Student: The target is a histidine phosphatase family protein from Parenemella sanctibonifatiensis: MPLDGNAAGASRVVASRTSSWRYAVKRQRQLWLLRHAEAAQPAARDLDRPLTERGQRQAAQLGETLAASNVLVDLVLCSPARRTRETLAGLTLAPEPEVRIVGGIYEAGVDTLHELVREIDETATTVLMVGHAPGIPGLLHALADADSTTRLAPVAHHYPPATAVRLVSPLRWQQWDQAYLSQVQLPQA

The starting minibinder is: SNIDLTPFRDEEGRQMIRVRVDERELDVDVDDEESKEEFLKANRALPDPATRRETMEQFFEVLNELP

Computed backbone of the complex, before any changes:
């Protein structure tokens, strides 16, 4: 285990394996904000609501999109709800990132989520947060800089299940206040 | 607008990006937080929104390609 934050790890400009993370200095930080995929009707406990079959397909399709774009997630912050955990599993991320189940994401307000971002271990460079509405869309709006407005339009009033966005910044996690919205991935019909 | 971002190493071996937007120029030390904050502030001050977005896009592209 290269890091006790449980993840594996350059600037190996050359395409290389996971063992080289600590040799490359990554100067760009990426935060992916994912609302869990479509979930079934309420269960006896909200935390136990599973994905629907459509939700499972949504997660798989998003995972394929991330893989095709060479997105290499090294840390996941995931809500403990079944639907967020099943969404994460459906992405089939490879190589496998460090995963932290974070109770504070479940039904969290924006300020709580923002603080979680600022507390991300500085060795992590591509982080995925899997959570819920309205917290995840709210965090996007709090972090998106003034030049993100065009990309915000599709998610300004709706953030459907299985929507993922990418925010990027050259700054350390502790300094995250505004970031550039560089991608919006809406679910396929 | 005429936008050019060129990576280079300075005399001390620091990894830099020279950002040129029309007649404006700024050198960014990619490992220095204050330098990066200065770039973000300078970019936000550019008058044309399309120029600001394109400069950001190219900046992240160059950052991603650095050794």
């Amino acid at each position: 285990m290269p890091l006790d934050g449980n993840a594996a790890g350059a600037s190996r400009v050359v395409a290389s394996r996971t063992s080289s993370w600590r040799y490359a200095v990554k100067r760009q930080r990426q935060l992916w904000l994912l609302r869990h995929a479509e979930a079934a009707q309420p269960a006896a406990r909200d935390l136990d609501r599973p994905l629907t079959e459509r939700g499972q397909r949504q997660a798989a399709q998003l995972g394929e999109t991330l893989a095709a774009s060479n997105v290499l997630v090294d840390l996941v912050l995931c809500s403990p709800a079944r639907r967020t955990r099943e969404t994460l599993a459906g992405l089939t991320l490879a190589p496998e990132p460090e995963v932290r189940i974070v109770g504070g994401i479940y039904e969290a307000g924006v300020d709580t989520l923002h603080e979680l971002v600022r507390e991300i271990d500085e060795t992590a460079t591509t982080v995925l947060m899997v959570g819920h509405a309205p917290g995840i869309p709210g965090l996007l709006h709090a972090l998106a800089d003034a030049d993100s407005t065009t990309r915000l339009a599709p998610v300004a009033h709706h953030y459907p299940p299985a929507t993922a966005v990418r925010l990027v910044s050259p700054l350390r996690w502790q300094q995250w206040d505004q970031a550039y919205l560089s991608q919006v991935q809406l679910p396929q019909a | 607008s005429n936008i050019d971002l060129t990576p280079f190493r300075d005399e001390e071996g620091r990894q830099m990006i020279r950002v040129r937007v029309d007649e404006r120029e700024l050198d960014v030390d990619v490992d220095d937080e204050e330098s990066k904050e200065e770039f973000l502030k300078a970019n936000r001050a550019l008058p044309d929104p399309a120029t600001r977005r394109e400069t950001m896009e190219q900046f992240f592209e160059v950052l991603n390609e650095l050794p």

Where do they meet?

Tutor: Two binder helices lie across target Pro170, Leu171 and Tyr180, with the target's charged Arg27, Asp147, Arg151 and Arg172 nearby. All structures and binding outcomes here are computed, not measured. Each round mutates the reference, the best binder so far.

Student: Is E57D expected to keep, gain or lose binding?

Tutor: It is likely to gain. In helix 2, Asp57 retains the glutamate's salt bridge to target Arg151, and its hydrogen bond and packing with target Tyr180. Binder Leu63 also reaches target Gln28. The shorter acid may hold these partners with less flexibility. This becomes the reference.

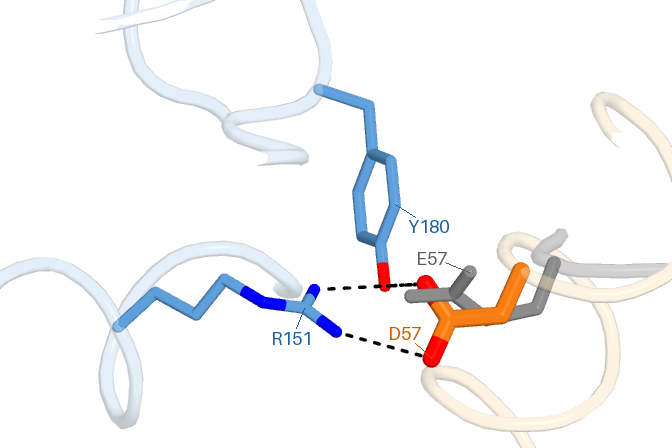
E57D beside target Arg151 and Tyr180, with the old side chain gray, the new orange and target residues blue. Each close-up shows one of several predicted models, with close polar atoms joined by dashes; the text follows the consensus of the predictions, so the two can differ.

Student: Does M56L+F60N favour binding or disfavour it?

Tutor: The prediction strongly disfavours it, and no reliable complex emerges. In the reference, Met56 rests on target Tyr180, while Phe60 touches target Gln28, Val168, Ser169, Pro170 and Tyr180. A small, polar asparagine probably cannot replace that ring, though Leu56 may contribute.

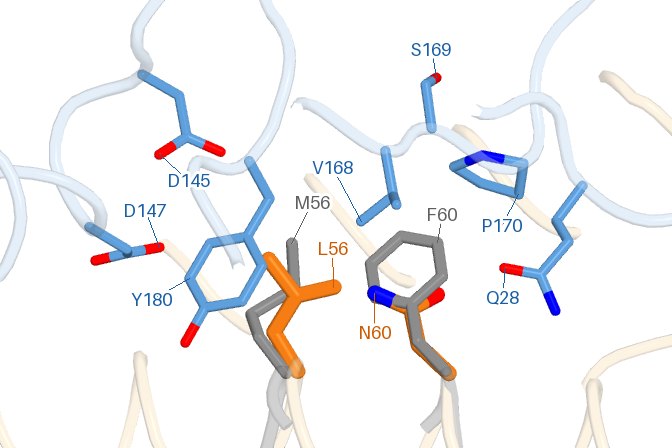
M56L+F60N overlaid on the earlier pose, near target Val168, Pro170 and Tyr180.

Student: Is K36P a help, a hindrance or neither?

Tutor: A large predicted help, and we carry it forward. Lys36, in helix 1, hydrogen-bonds to target Pro170's backbone but sits near the like-charged target Arg29. Proline keeps the packing on Pro170, and the binder shifts, giving up Glu33's packing on target Leu171 and Arg172 and its backbone bond to the latter. Relief of repulsion may be part of the gain.

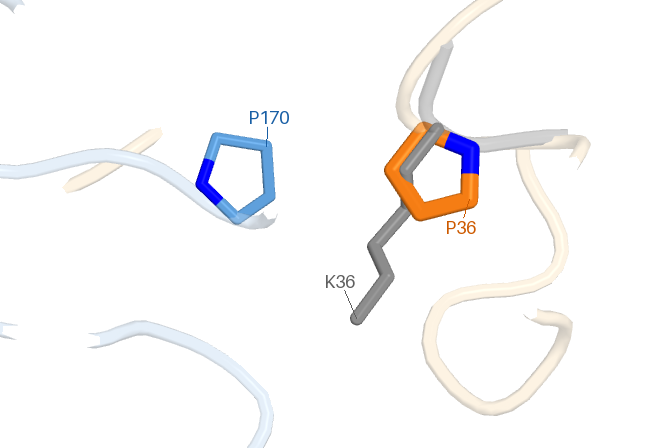
K36P at target Pro170, with the old binder overlaid on the new pose.

Student: Is complex formation favoured by D57L?

Tutor: It is heavily disfavoured in the model, which finds no dependable pose. Leucine can form neither the salt bridge to target Arg151 nor the hydrogen bond to target Tyr180, suggesting that packing alone is insufficient here.

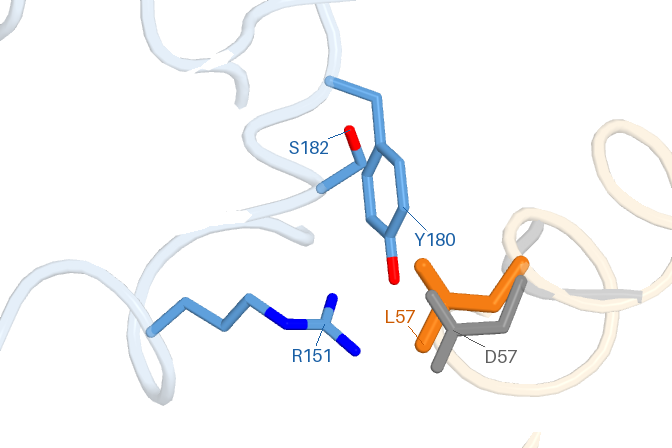
D57L overlaid on the earlier pose, near target Arg151 and Tyr180.

Student: Should R14Q keep, gain or lose binding?

Tutor: It is predicted to lose some. Neither side chain at this strand 2 position touches the target consistently. The binder shifts and its Leu66 leaves target Arg27, but the contacts give no direct cause.

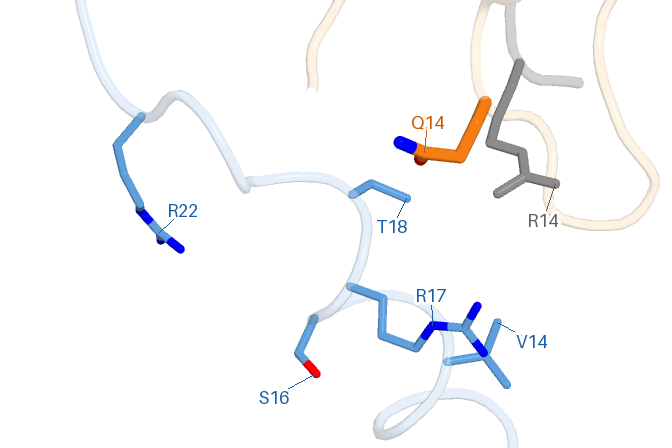
R14Q with target Ser16, Arg17 and Arg22.

Student: Does E33Q favour binding?

Tutor: It seems neutral in the prediction, so the reference stands. Helix 1 trades a salt bridge with target Arg172 for packing against it, and binder Leu63 meets target Gln28 as the pose shifts. That charge pair appears dispensable.

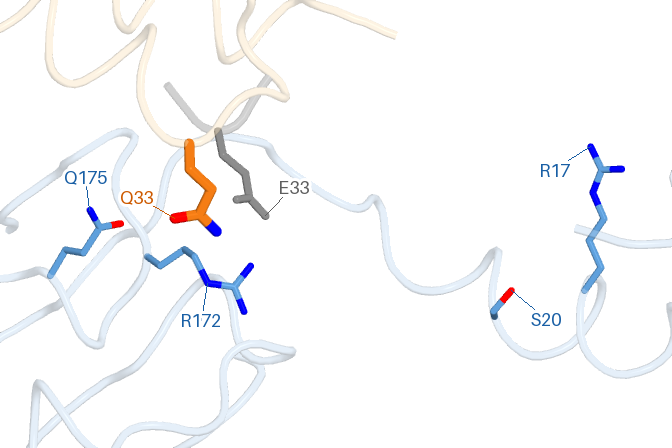
E33Q near target Arg172 and Gln175.

Student: What is your verdict on P36L?

Tutor: A predicted hindrance. Leucine touches target Leu171 as well as Pro170, but the binder moves. Its Leu63 gains packing on target Gln28, while its Phe60 loses a backbone hydrogen bond to that residue. Extra contact need not mean a better fit.

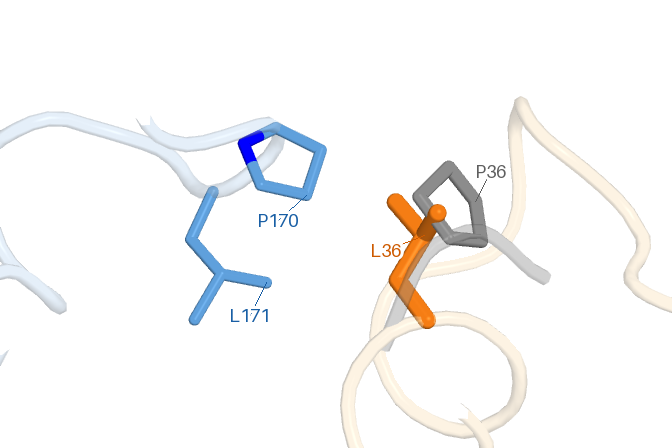
P36L beside target Pro170 and Leu171.

Student: Is the complex favoured or disfavoured by L26M+E37D+F60W?

Tutor: Sharply disfavoured, with no convincing pose predicted. In the reference, Leu26 has no stable target contact, Glu37 lies against target Leu171, and Phe60 sits centrally. Tryptophan may be too bulky there, but the three effects cannot be separated.

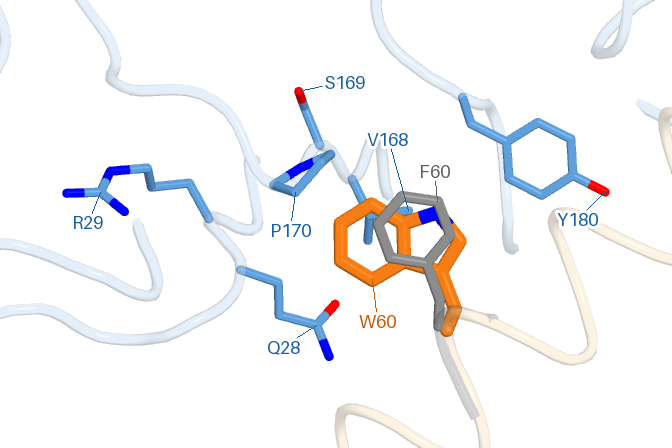
F60W overlaid on the earlier pose, near target Gln28, Pro170 and Tyr180.

Student: Would E25T+E33Q+E37K keep, gain or lose binding?

Tutor: A gain is expected, making this the reference. Binder Lys37 packs on target Leu171 as glutamate did, Gln33 packs on target Arg172 in place of the salt bridge, and position 25 stays out of steady contact. The pose shifts, bringing binder Leu63 onto target Gln28. E33Q alone is neutral, so the other mutations or the combination probably matter.

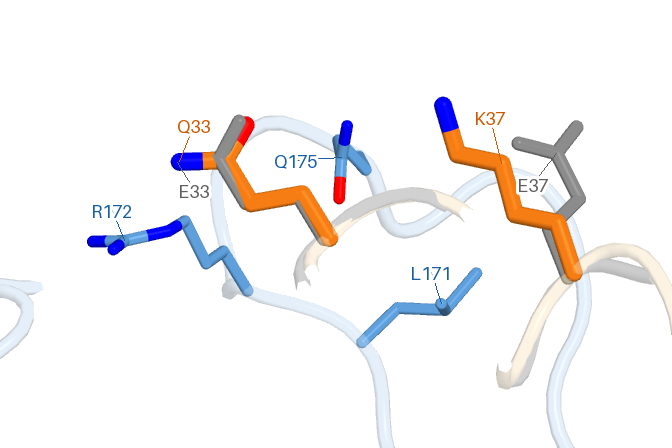
E33Q+E37K near target Leu171, Arg172 and Gln175, with the old binder overlaid on the new pose.

Student: Does T25E+K37M favour or disfavour binding?

Tutor: The model disfavours it strongly. Binder Met37 still packs on target Leu171, and Glu25 makes no lasting contact, so the contacts leave the drop unexplained. Both mutations make the binder more negative, which might matter.

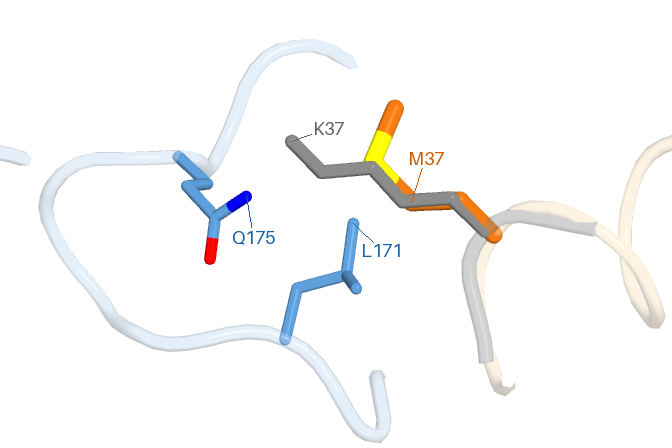
K37M beside target Leu171 and Gln175.

Student: Does K37Y help or hinder?

Tutor: It is a major predicted hindrance, leaving no trustworthy pose. Lysine's slender chain lies along target Leu171, where a broad, rigid ring may not fit.

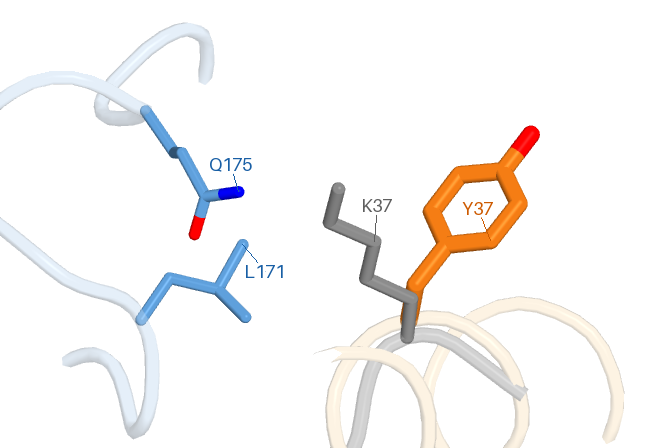
K37Y overlaid on the earlier pose, near target Leu171 and Gln175.

Student: Is complex formation favoured by P36L+R52M?

Tutor: It is favoured in the prediction, and both mutations are kept. Leu36 again spans target Pro170 and Leu171. Met52, in helix 2, packs on target Asp147 without arginine's salt bridge. Binder Gln33 adds packing on target Leu171 and a hydrogen bond to target Arg172's backbone, and binder Lys37 bonds to target Gln175, although binder Gln15 leaves target Arg27. Since P36L alone does worse in the earlier background, its value probably depends on the accompanying residues.

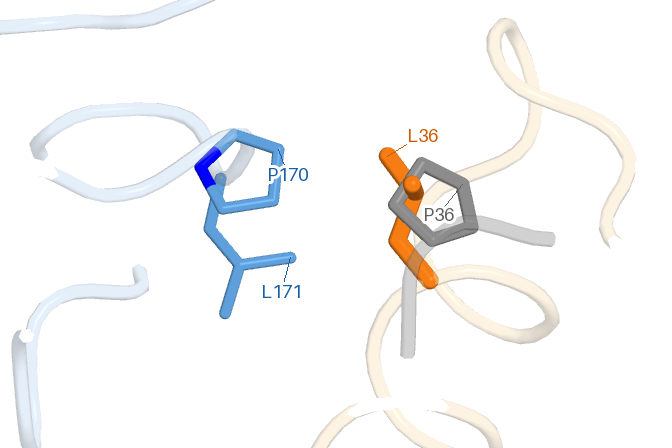
P36L against target Pro170 and Leu171.

Student: Is M56W likely to keep, gain or lose binding?

Tutor: A large loss is predicted, with no settled pose. Flexible methionine can mould itself against target Tyr180, whereas tryptophan may crowd that space.

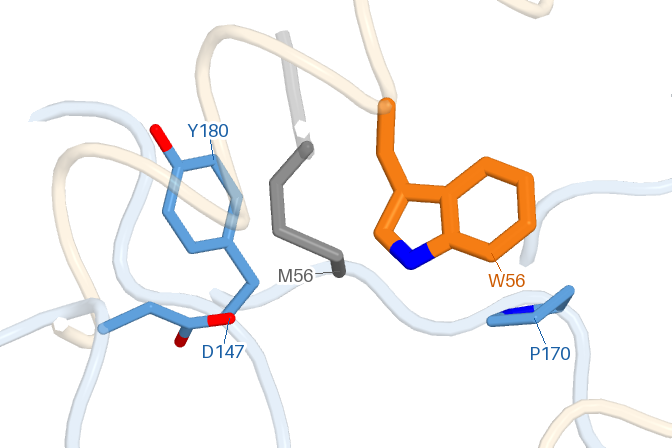
M56W overlaid on the earlier pose, near target Asp147, Pro170 and Tyr180.

Student: Does M52Y+D57I+F60I favour binding?

Tutor: The prediction disfavours it greatly. Binder Tyr52 gains a hydrogen bond to target Asp145, and Arg53 pairs with target Asp147 while losing its bonds to target Thr150 and Tyr180. Ile57 only packs on Tyr180, forfeiting both polar links, and Ile60 touches just target Gln28. These losses probably outweigh the additions.

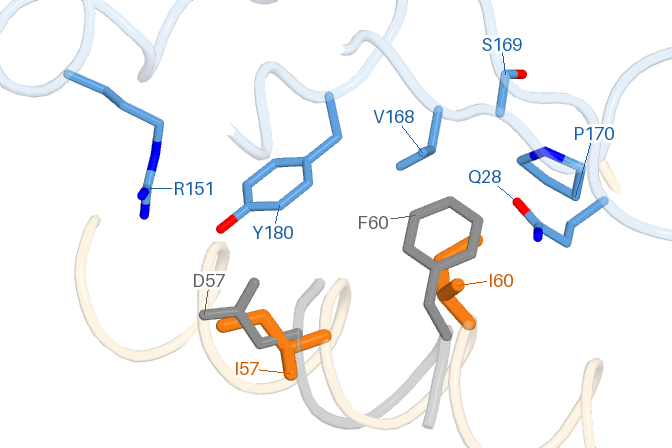
D57I+F60I near target Gln28, Arg151, Pro170 and Tyr180.

Student: And Q33M+F59I+N64Q: help, hindrance or neither?

Tutor: A severe predicted hindrance, without a credible pose. Methionine cannot make Gln33's hydrogen bond to target Arg172's backbone. The other mutations alter Phe59, which covers target Pro170, and Asn64, which touches target Gln28. Any of them could be responsible.

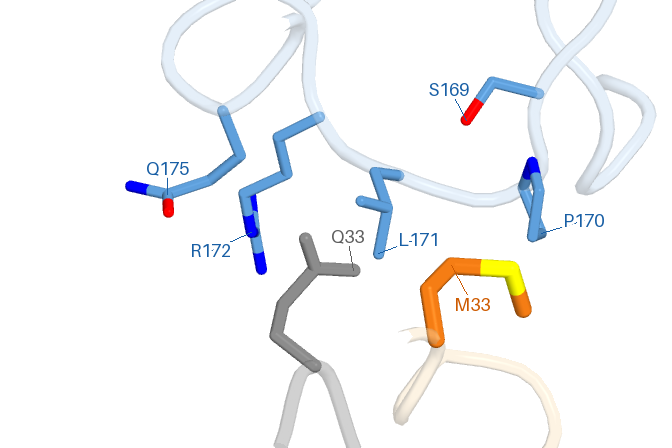
Q33M overlaid on the earlier pose, near target Leu171 and Arg172.

Student: Is the complex favoured or disfavoured by N64E?

Tutor: Strongly disfavoured in the model, which cannot place the binder reliably. Asn64, late in helix 2, rests against target Gln28. Glutamate's extra length or charge may be unwelcome, though one packing contact hardly explains so large an effect.

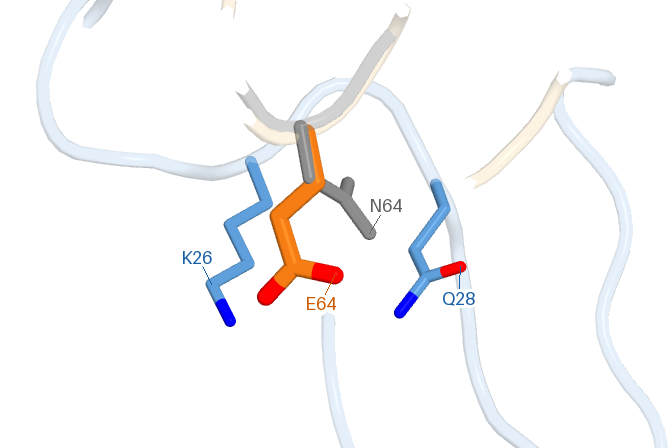
N64E overlaid on the earlier pose, near target Lys26 and Gln28.

Student: Should K37T+N43K+D57Q keep, gain or lose binding?

Tutor: It is expected to lose. Binder Lys43 replaces a hydrogen bond to target Asp147 with salt bridges to both Asp145 and Asp147. However, Thr37 only grazes target Leu171 and loses target Gln175, while Gln57 loses target Arg151 and scarcely meets target Tyr180. The new charge pairs apparently cannot compensate.

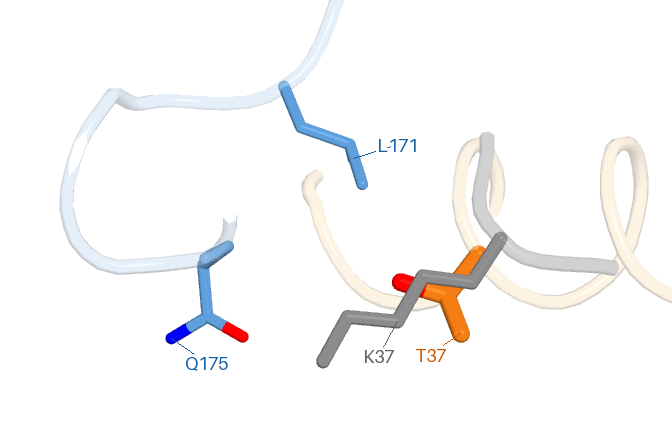
K37T beside target Leu171 and Gln175.

Student: Does L36V+L63A favour or disfavour binding?

Tutor: It is predicted to disfavour it heavily, with no well-defined complex. Both mutations shorten packing side chains: Leu36 covers target Pro170 and Leu171, and Leu63 lies on target Arg27 and Gln28. Either could leave a gap.

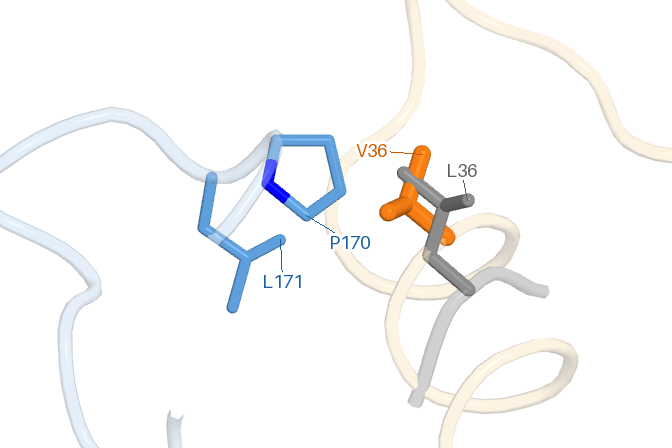
L36V beside target Pro170 and Leu171.

Student: Which design is best overall?

Tutor: The one carrying E25T+E33Q+K36L+E37K+R52M+E57D, which has a confidently modelled interface and is predicted to bind far better than the start: SNIDLTPFRDEEGRQMIRVRVDERTLDVDVDDQESLKEFLKANRALPDPATMRETMDQFFEVLNELP

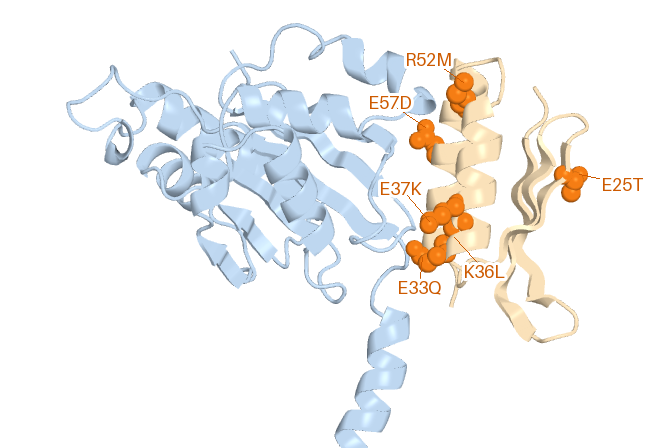
The final complex, with the target pale blue, the binder pale orange and side chains that differ from the start as orange spheres.

Student: What does this target want from a binder?

Tutor: The predictions favour a fitted hydrophobic centre, with binder Leu36, Leu40, Met56, Phe59 and Phe60 covering target Pro170, Leu171 and Tyr180. Beside it they favour an acid at binder position 57, preferably aspartate, linking target Arg151 and Tyr180. At the edges, the best design uses Gln33 for target Arg172's backbone, Lys37 for target Leu171 and Gln175, Met52 for target Asp147, and Leu63 and Asn64 for target Gln28.

They argue against leucine at 57, bulky rings at 37 or 56, glutamate at 64 and probably lysine at 36. Every replacement of Phe60 also fares badly, though always alongside other mutations. Extra salt bridges do not reliably improve predicted binding, and position 36 is best judged together with the rest of the interface.